User: The target is a cold-shock protein from Alphaproteobacteria.

Target sequence: MIQKTGKIKWFDTAKGFGFVVDDQGGADILLHANVLRDFGLSSVVENSVIVAQTVETERGQQVTKIISLDLPDAQSVQSDMQIPQGDFSALPLLAARAKWFDKTKGFGFVNVFGSSDDIFLHVEVLRAYGMAELQQGEAIAIKISDGPRGKMVVEVRPWDFAAPR

Starting minibinder: SRREERRIFARFMRSLFSHLEEKGDESLSDQNIYLAAYYYGRRFFRENGASERVFQRFLVAFREYLRARRAAQ

Folding the sequences together gives this model.
Amino acid sequence: MIQKTGKIKWFDTAKGFGFVVDDQGGADILLHANVLRDFGLSSVVENSVIVAQTVETERGQQVTKIISLDLPDAQSVQSDMQIPQGDFSALPLLAARAKWFDKTKGFGFVNVFGSSDDIFLHVEVLRAYGMAELQQGEAIAIKISDGPRGKMVVEVRPWDFAAPR
Amino acid sequence: SRREERRIFARFMRSLFSHLEEKGDESLSDQNIYLAAYYYGRRFFRENGASERVFQRFLVAFREYLRARRAAQ
Repeated sequence: MIQKTGKIKWFDTAKGFGFVVDDQGGADILLHANVLRDFGLSSVVENSVIVAQTVETERGQQVTKIISLDLPDAQSVQSDMQIPQGDFSALPLLAARAKWFDKTKGFGFVNVFGSSDDIFLHVEVLRAYGMAELQQGEAIAIKISDGPRGKMVVEVRPWDFAAPR
Repeated sequence: SRREERRIFARFMRSLFSHLEEKGDESLSDQNIYLAAYYYGRRFFRENGASERVFQRFLVAFREYLRARRAAQ
């Protein structure tokens, strides 16, 4: 078991894997969806900083356990005020599921558990919390704020169904 | 030009509504349709070289379109 530090090169939720660029150089390190899911995530933003345990296999190195993931240095919410800013700490964190999300158009809708109301989700809110996309029906935790243009998601987290294993 | 503006408006409208119809949800409120048009449209118009002024003209027209559409239902 060797500990590595690197950056997410890309992660493809449909294919169920991605790669880490090793800070020390060498071949890219395979990141399987199962390992990401055990850490509590279904997707991860490119250039996220990762510390991970790895193993060498016949087909190259792969991640066995994620120790930490941090946001990219420059990939937080845009400063041009596209997305509402404010102190949302008092808002309740609600259990929800993705109705659908389109990563190409950069938006989607989610539903709070037990409600059919559609709540707008912008891709930059998702990326500010380290997620690149959502799959239909994916469980998440959200905060909602009433804005001048209507209700929208202002905070999103993975719904943590993973227990430490 | 105003001809270019009309072309950008039409392309955006097709992109937005074909996408929303593909997702097949007649229950989306006008408020949620407006949010989609606002955030996706702001990026779309910018990527097509339209000024903020052009986008604001689109939003005015789009609100009127939504009112007329609701009245027809």

All structures and outcomes here are computed predictions, with nothing measured in a lab. What do the binder replacements Y38→F and R43→E do in the first round?

Reply: They are predicted to destabilize the complex. Binder R43 hydrogen-bonds to the backbone of target T104 and K105, whereas E43 makes no lasting contact. F38 still meets target R149 and adds Q82, so losing the arginine is the likelier cause.

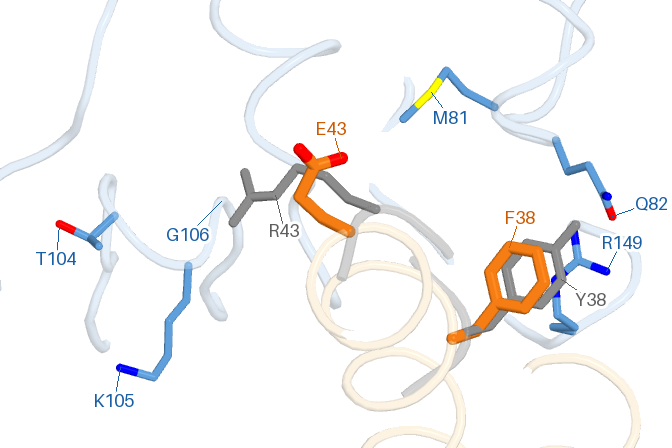
Y38→F and R43→E near target Q82, T104, K105 and R149, with old side chains gray, new ones orange and target residues blue. Throughout, dashed lines are the polar contacts of just the one model drawn; the text follows the consensus of the predictions, so the two can differ.

User: What about Y38→F with F9→R?

Reply: Computed binding goes down, so the starting design stays. Neither residue at binder position 9 steadily touches the target, and F38 keeps the contact with target R149. The contacts leave this result unexplained.

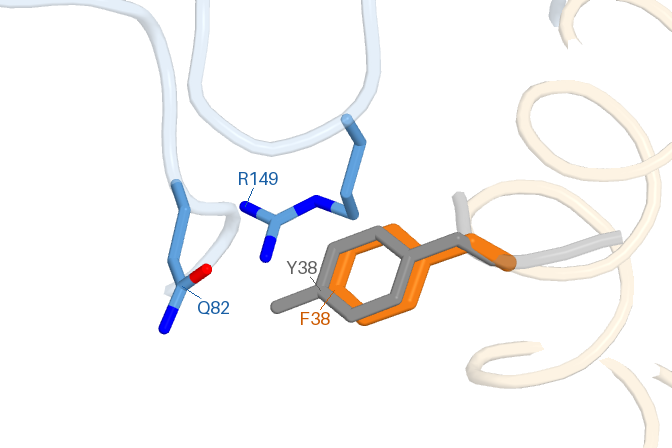
Y38→F beside target Q82 and R149.

User: And H19→N with Y34→L?

Reply: This pair is predicted to stabilize the complex and becomes the best design so far. The smaller N19 keeps histidine's hydrogen bond to target D102 and its contact with K105, while easing away from W100 and F107. L34 gives up tyrosine's contact with target R149. Asparagine may suit this polar spot better, though neither replacement is tested alone.

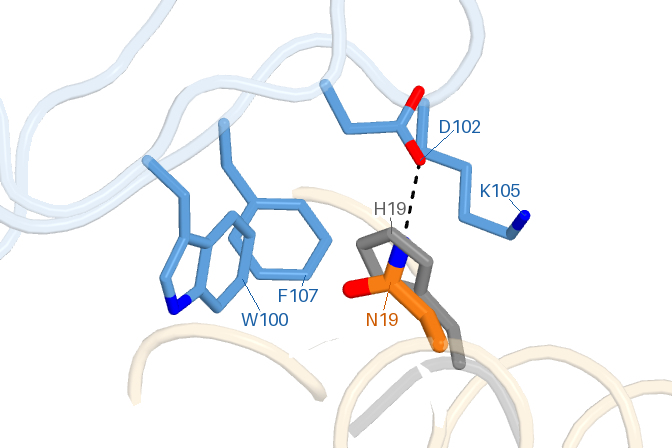
H19→N among target W100, D102, K105 and F107.

User: From there, how do L20→V and L28→V fare?

Reply: They are computed to be unfavorable and are dropped. V20 retains target W100 and adds F107, but in the binder's loop, V28 reaches only target F109, where leucine also reaches D118. Binder D25 loses its hydrogen bond to target W100 too, suggesting a less well seated loop.

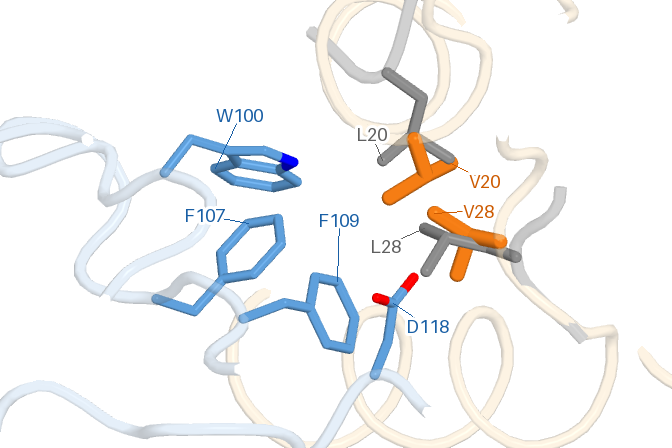
L20→V and L28→V with target W100, F107, F109 and D118.

User: What happens with L16→H and A36→L?

Reply: They are predicted to be severely damaging, and the binder cannot be placed reliably. Beforehand, binder A36 rests against target F107 and L16 grazes it. Leucine may be too bulky at 36, or histidine too polar at 16.

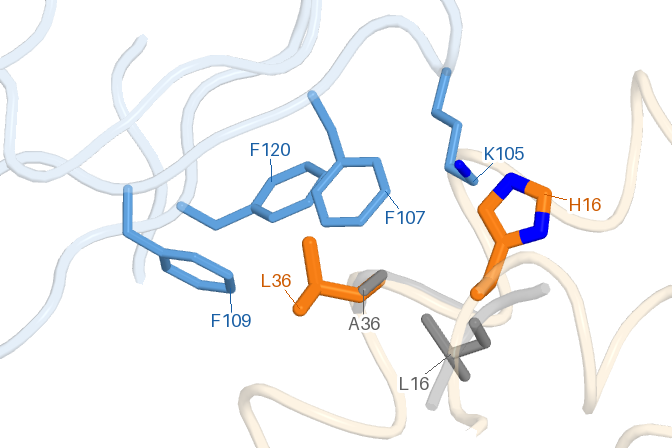
L16→H and A36→L overlaid on the earlier pose, near target F107, F109 and F120.

User: How about L35→V with R43→Q?

Reply: Computed binding falls. The shorter V35 keeps target F120 and G150 but loses R149, and Q43 lacks arginine's hydrogen bonds to the target backbone at T104 and K105. Reach may matter at either position.

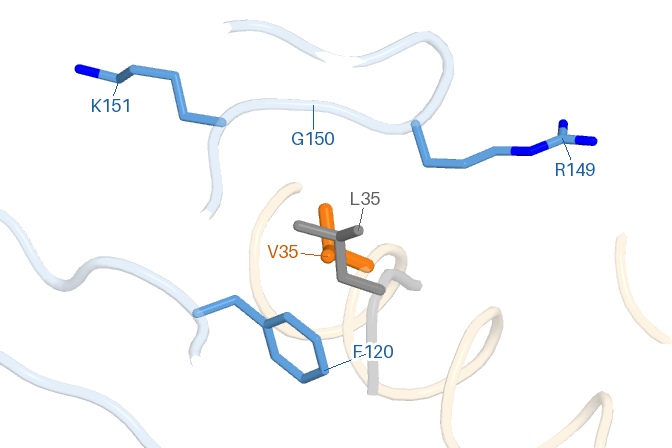
L35→V beside target F120, R149 and G150.

User: What does a round with N32→M and Y38→L give?

Reply: Computed binding drops sharply, leaving no dependable bound arrangement. In the best design so far, N32 lies against target F109 and hydrogen-bonds to the D118 backbone, while Y38 hydrogen-bonds to target Q82 and R149. Nonpolar side chains would presumably forfeit those bonds.

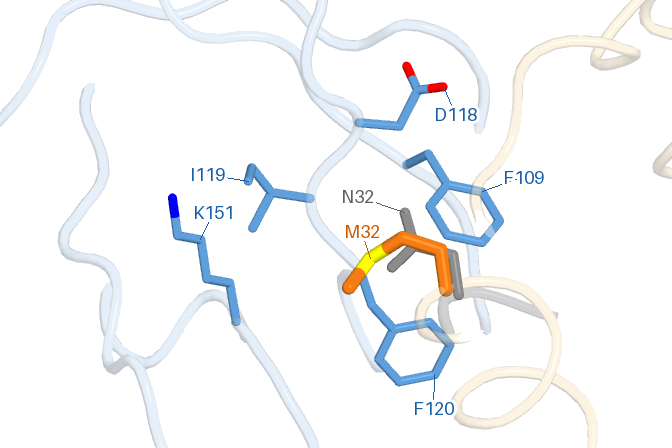
N32→M near target F109, D118 and F120.

User: And L28→F with Y39→W?

Reply: These are predicted to destabilize the complex greatly. F28 loses leucine's contacts with target F109 and D118. W39 still meets target F120, H122 and M152 and adds M81, but loses I83 and tyrosine's hydrogen bond to the Q82 backbone. Either larger side chain may fit poorly.

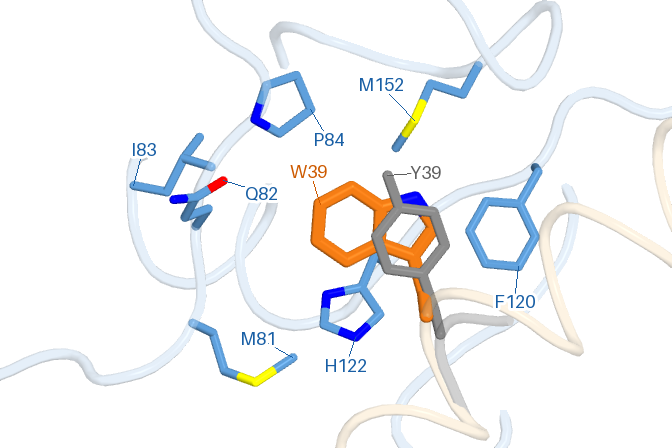
Y39→W among target M81, Q82, I83, F120, H122 and M152.

User: What about L20→F and L34→Y?

Reply: Computed binding goes up, and both are carried forward. On the binder's first helix, F20 spans target W100 and F107, where leucine meets only W100. On the second, the restored Y34 regains target R149. Aromatic rings pack well against other rings and against arginine, so either could contribute.

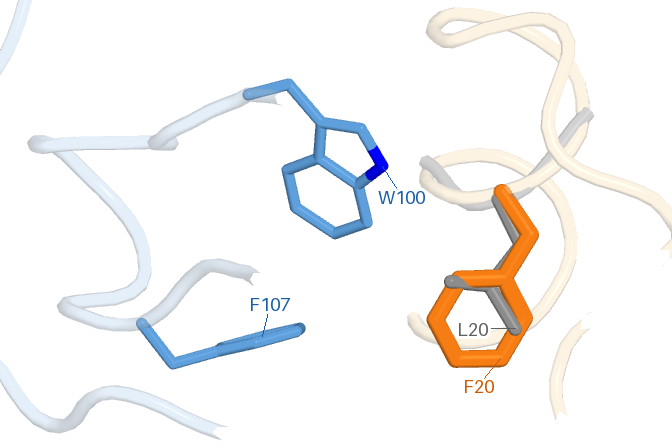
L20→F beside target W100 and F107.

User: How do L16→P, L28→F and N32→F do together?

Reply: The trio is computed to be highly unfavorable, with no trustworthy placement of the binder. Proline may disrupt the first helix near target F107. The phenylalanines may crowd target F109, and F32 cannot make asparagine's side-chain hydrogen bond to the target's D118 backbone.

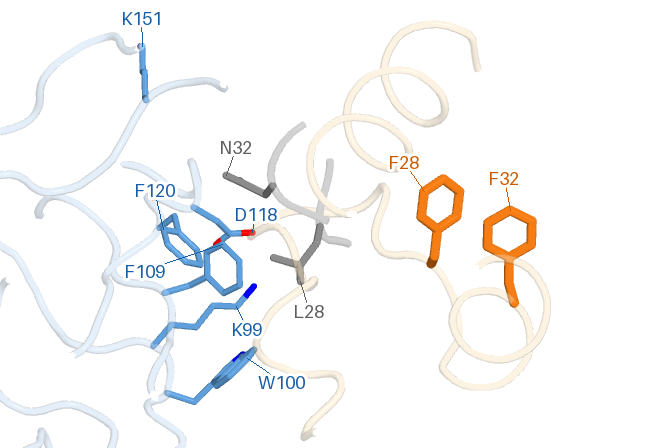
L28→F and N32→F superimposed on the earlier pose, near target F109 and D118.

User: And S15→D with A36→T?

Reply: They are predicted to be very damaging. D15 forms a salt bridge with target K105, which serine only brushes, and T36 still touches target F107. However, binder N19 loses target W100, binder F20 loses F107, and binder Y39 loses its hydrogen bond to Q82. The branched threonine may be wedging the surfaces apart.

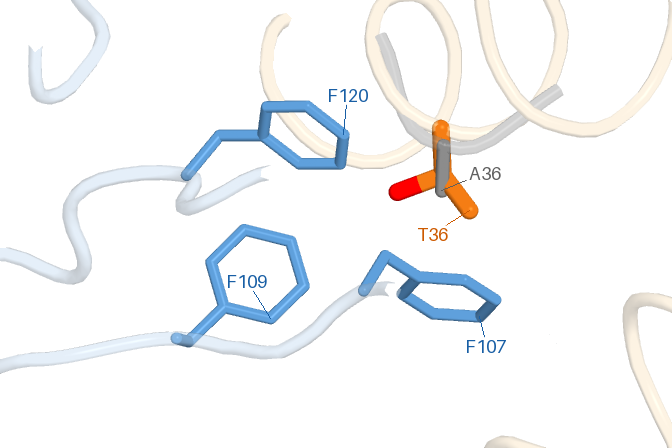
A36→T beside target F107, F109 and F120.

User: What comes of L28→F with Y40→E?

Reply: Computed binding falls steeply, and the binder's position becomes uncertain. Binder Y40 lies against target K105 and F107, packing that glutamate probably cannot supply. F28 may share the blame, since every variant containing it fares badly, though always alongside other replacements.

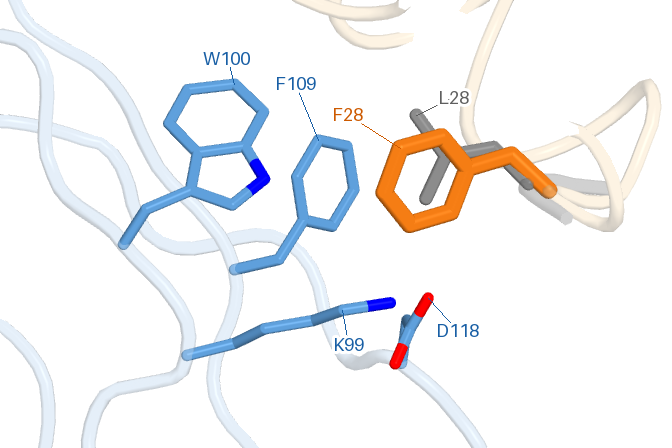
L28→F near target K99, W100, F109 and D118.

User: How about I8→L, S15→D and Y38→F?

Reply: The combination is predicted to be advantageous and becomes the best design so far. D15 again pairs its negative charge with target K105, F38 touches target Q82 as well as R149, and position 8 stays off the interface. Binder K23 gains target D102, while N19 loses target W100 and R43 loses one backbone hydrogen bond. The salt bridge is a plausible contributor, but D15 and F38 both also occur in losing rounds, so the credit cannot be assigned.

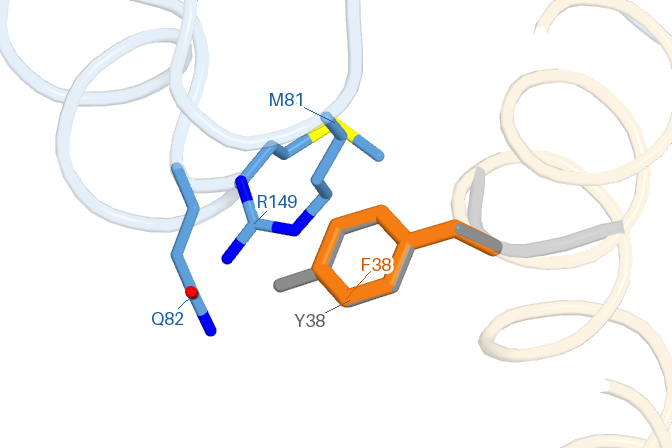
Y38→F with target M81, Q82 and R149.

User: What do L16→F and Y39→R do?

Reply: They are predicted to destabilize the complex strongly, and no reliable binding mode emerges. Binder Y39 nestles among target Q82, I83, F120, H122 and M152, a largely nonpolar site that probably disfavors arginine. F16 might also crowd target F107.

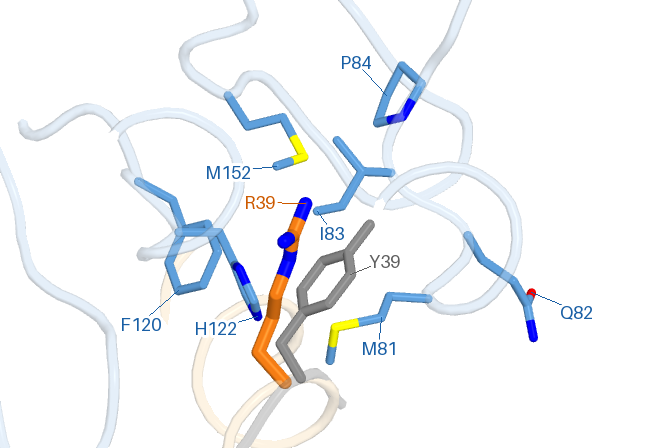
Y39→R overlaid on the earlier pose, among target Q82, I83, F120, H122 and M152.

User: And F20→W with R42→D?

Reply: That pair is computed to be very unfavorable. W20 keeps target F107 but loses W100. Binder R42 only skims target Q82, whereas D42 sits near the similarly negative target D80. Both poorer ring packing and charge repulsion could be responsible.

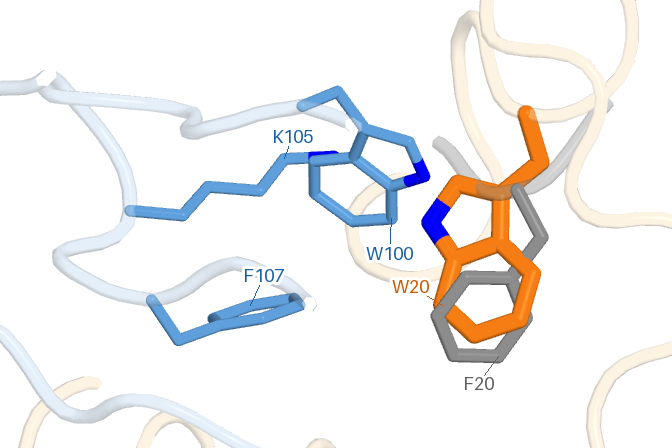
F20→W beside target W100, K105 and F107.

User: What about D15→P, L28→Y and N32→D?

Reply: Computed binding goes far down, with no credible docked structure. P15 removes the salt bridge to target K105 and may distort the helix. Y28 may be too large beside target F109, and D32 would bring a negative charge toward target D118.

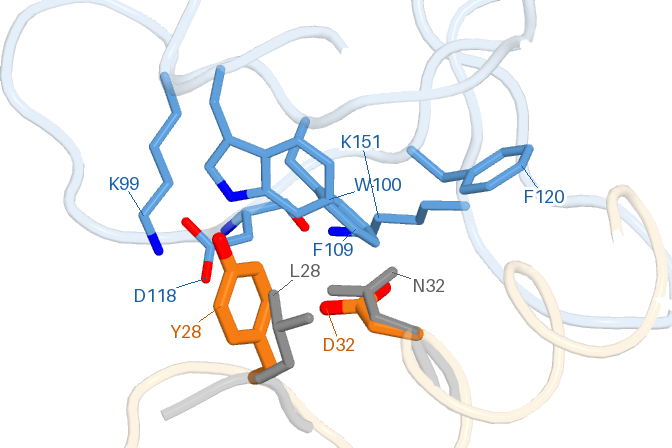
L28→Y and N32→D superimposed on the earlier pose, near target F109 and D118.

User: Which design is best overall?

Reply: It carries I8→L, S15→D, H19→N, L20→F and Y38→F, with Y34 restored, and its predicted binding is far better than the starting design's.

Final sequence: SRREERRLFARFMRDLFSNFEEKGDESLSDQNIYLAAFYYGRRFFRENGASERVFQRFLVAFREYLRARRAAQ

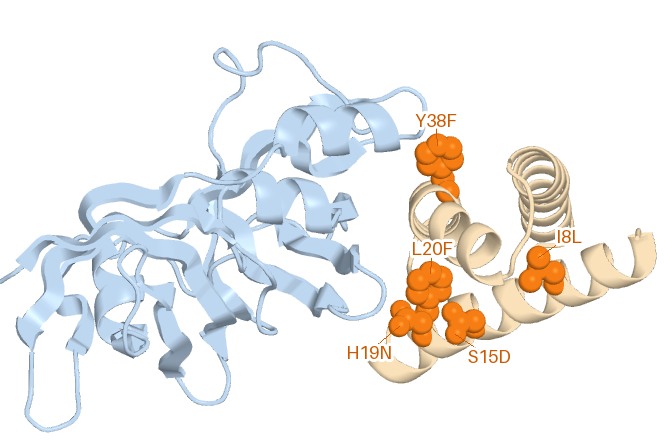
The final complex, with the target pale blue, the binder pale orange and side chains that differ from the start as orange spheres.

User: What does this target want from a binder?

Reply: The predictions favor closely fitted cover for the target's aromatic residues W100, F107, F109 and F120. On the binder, that means phenylalanine at 20, leucine at 28 and 35, a small alanine at 36, and tyrosine at 39 and 40, with rings at 34 and 38 against target R149. Polar partners surround this patch: binder D15 for target K105, N19 for D102 and D25 for K99, while binder N32, Y39 and R43 hydrogen-bond to the target's backbone.

The predictions disfavor extra bulk at binder positions 28 and 36, tryptophan at 20 or 39, charges at 39 or 40, replacing N32 or R43, proline in the first helix, and acidic residues at 32 or 42. Because the replacements always come in groups, each single-position preference remains an inference.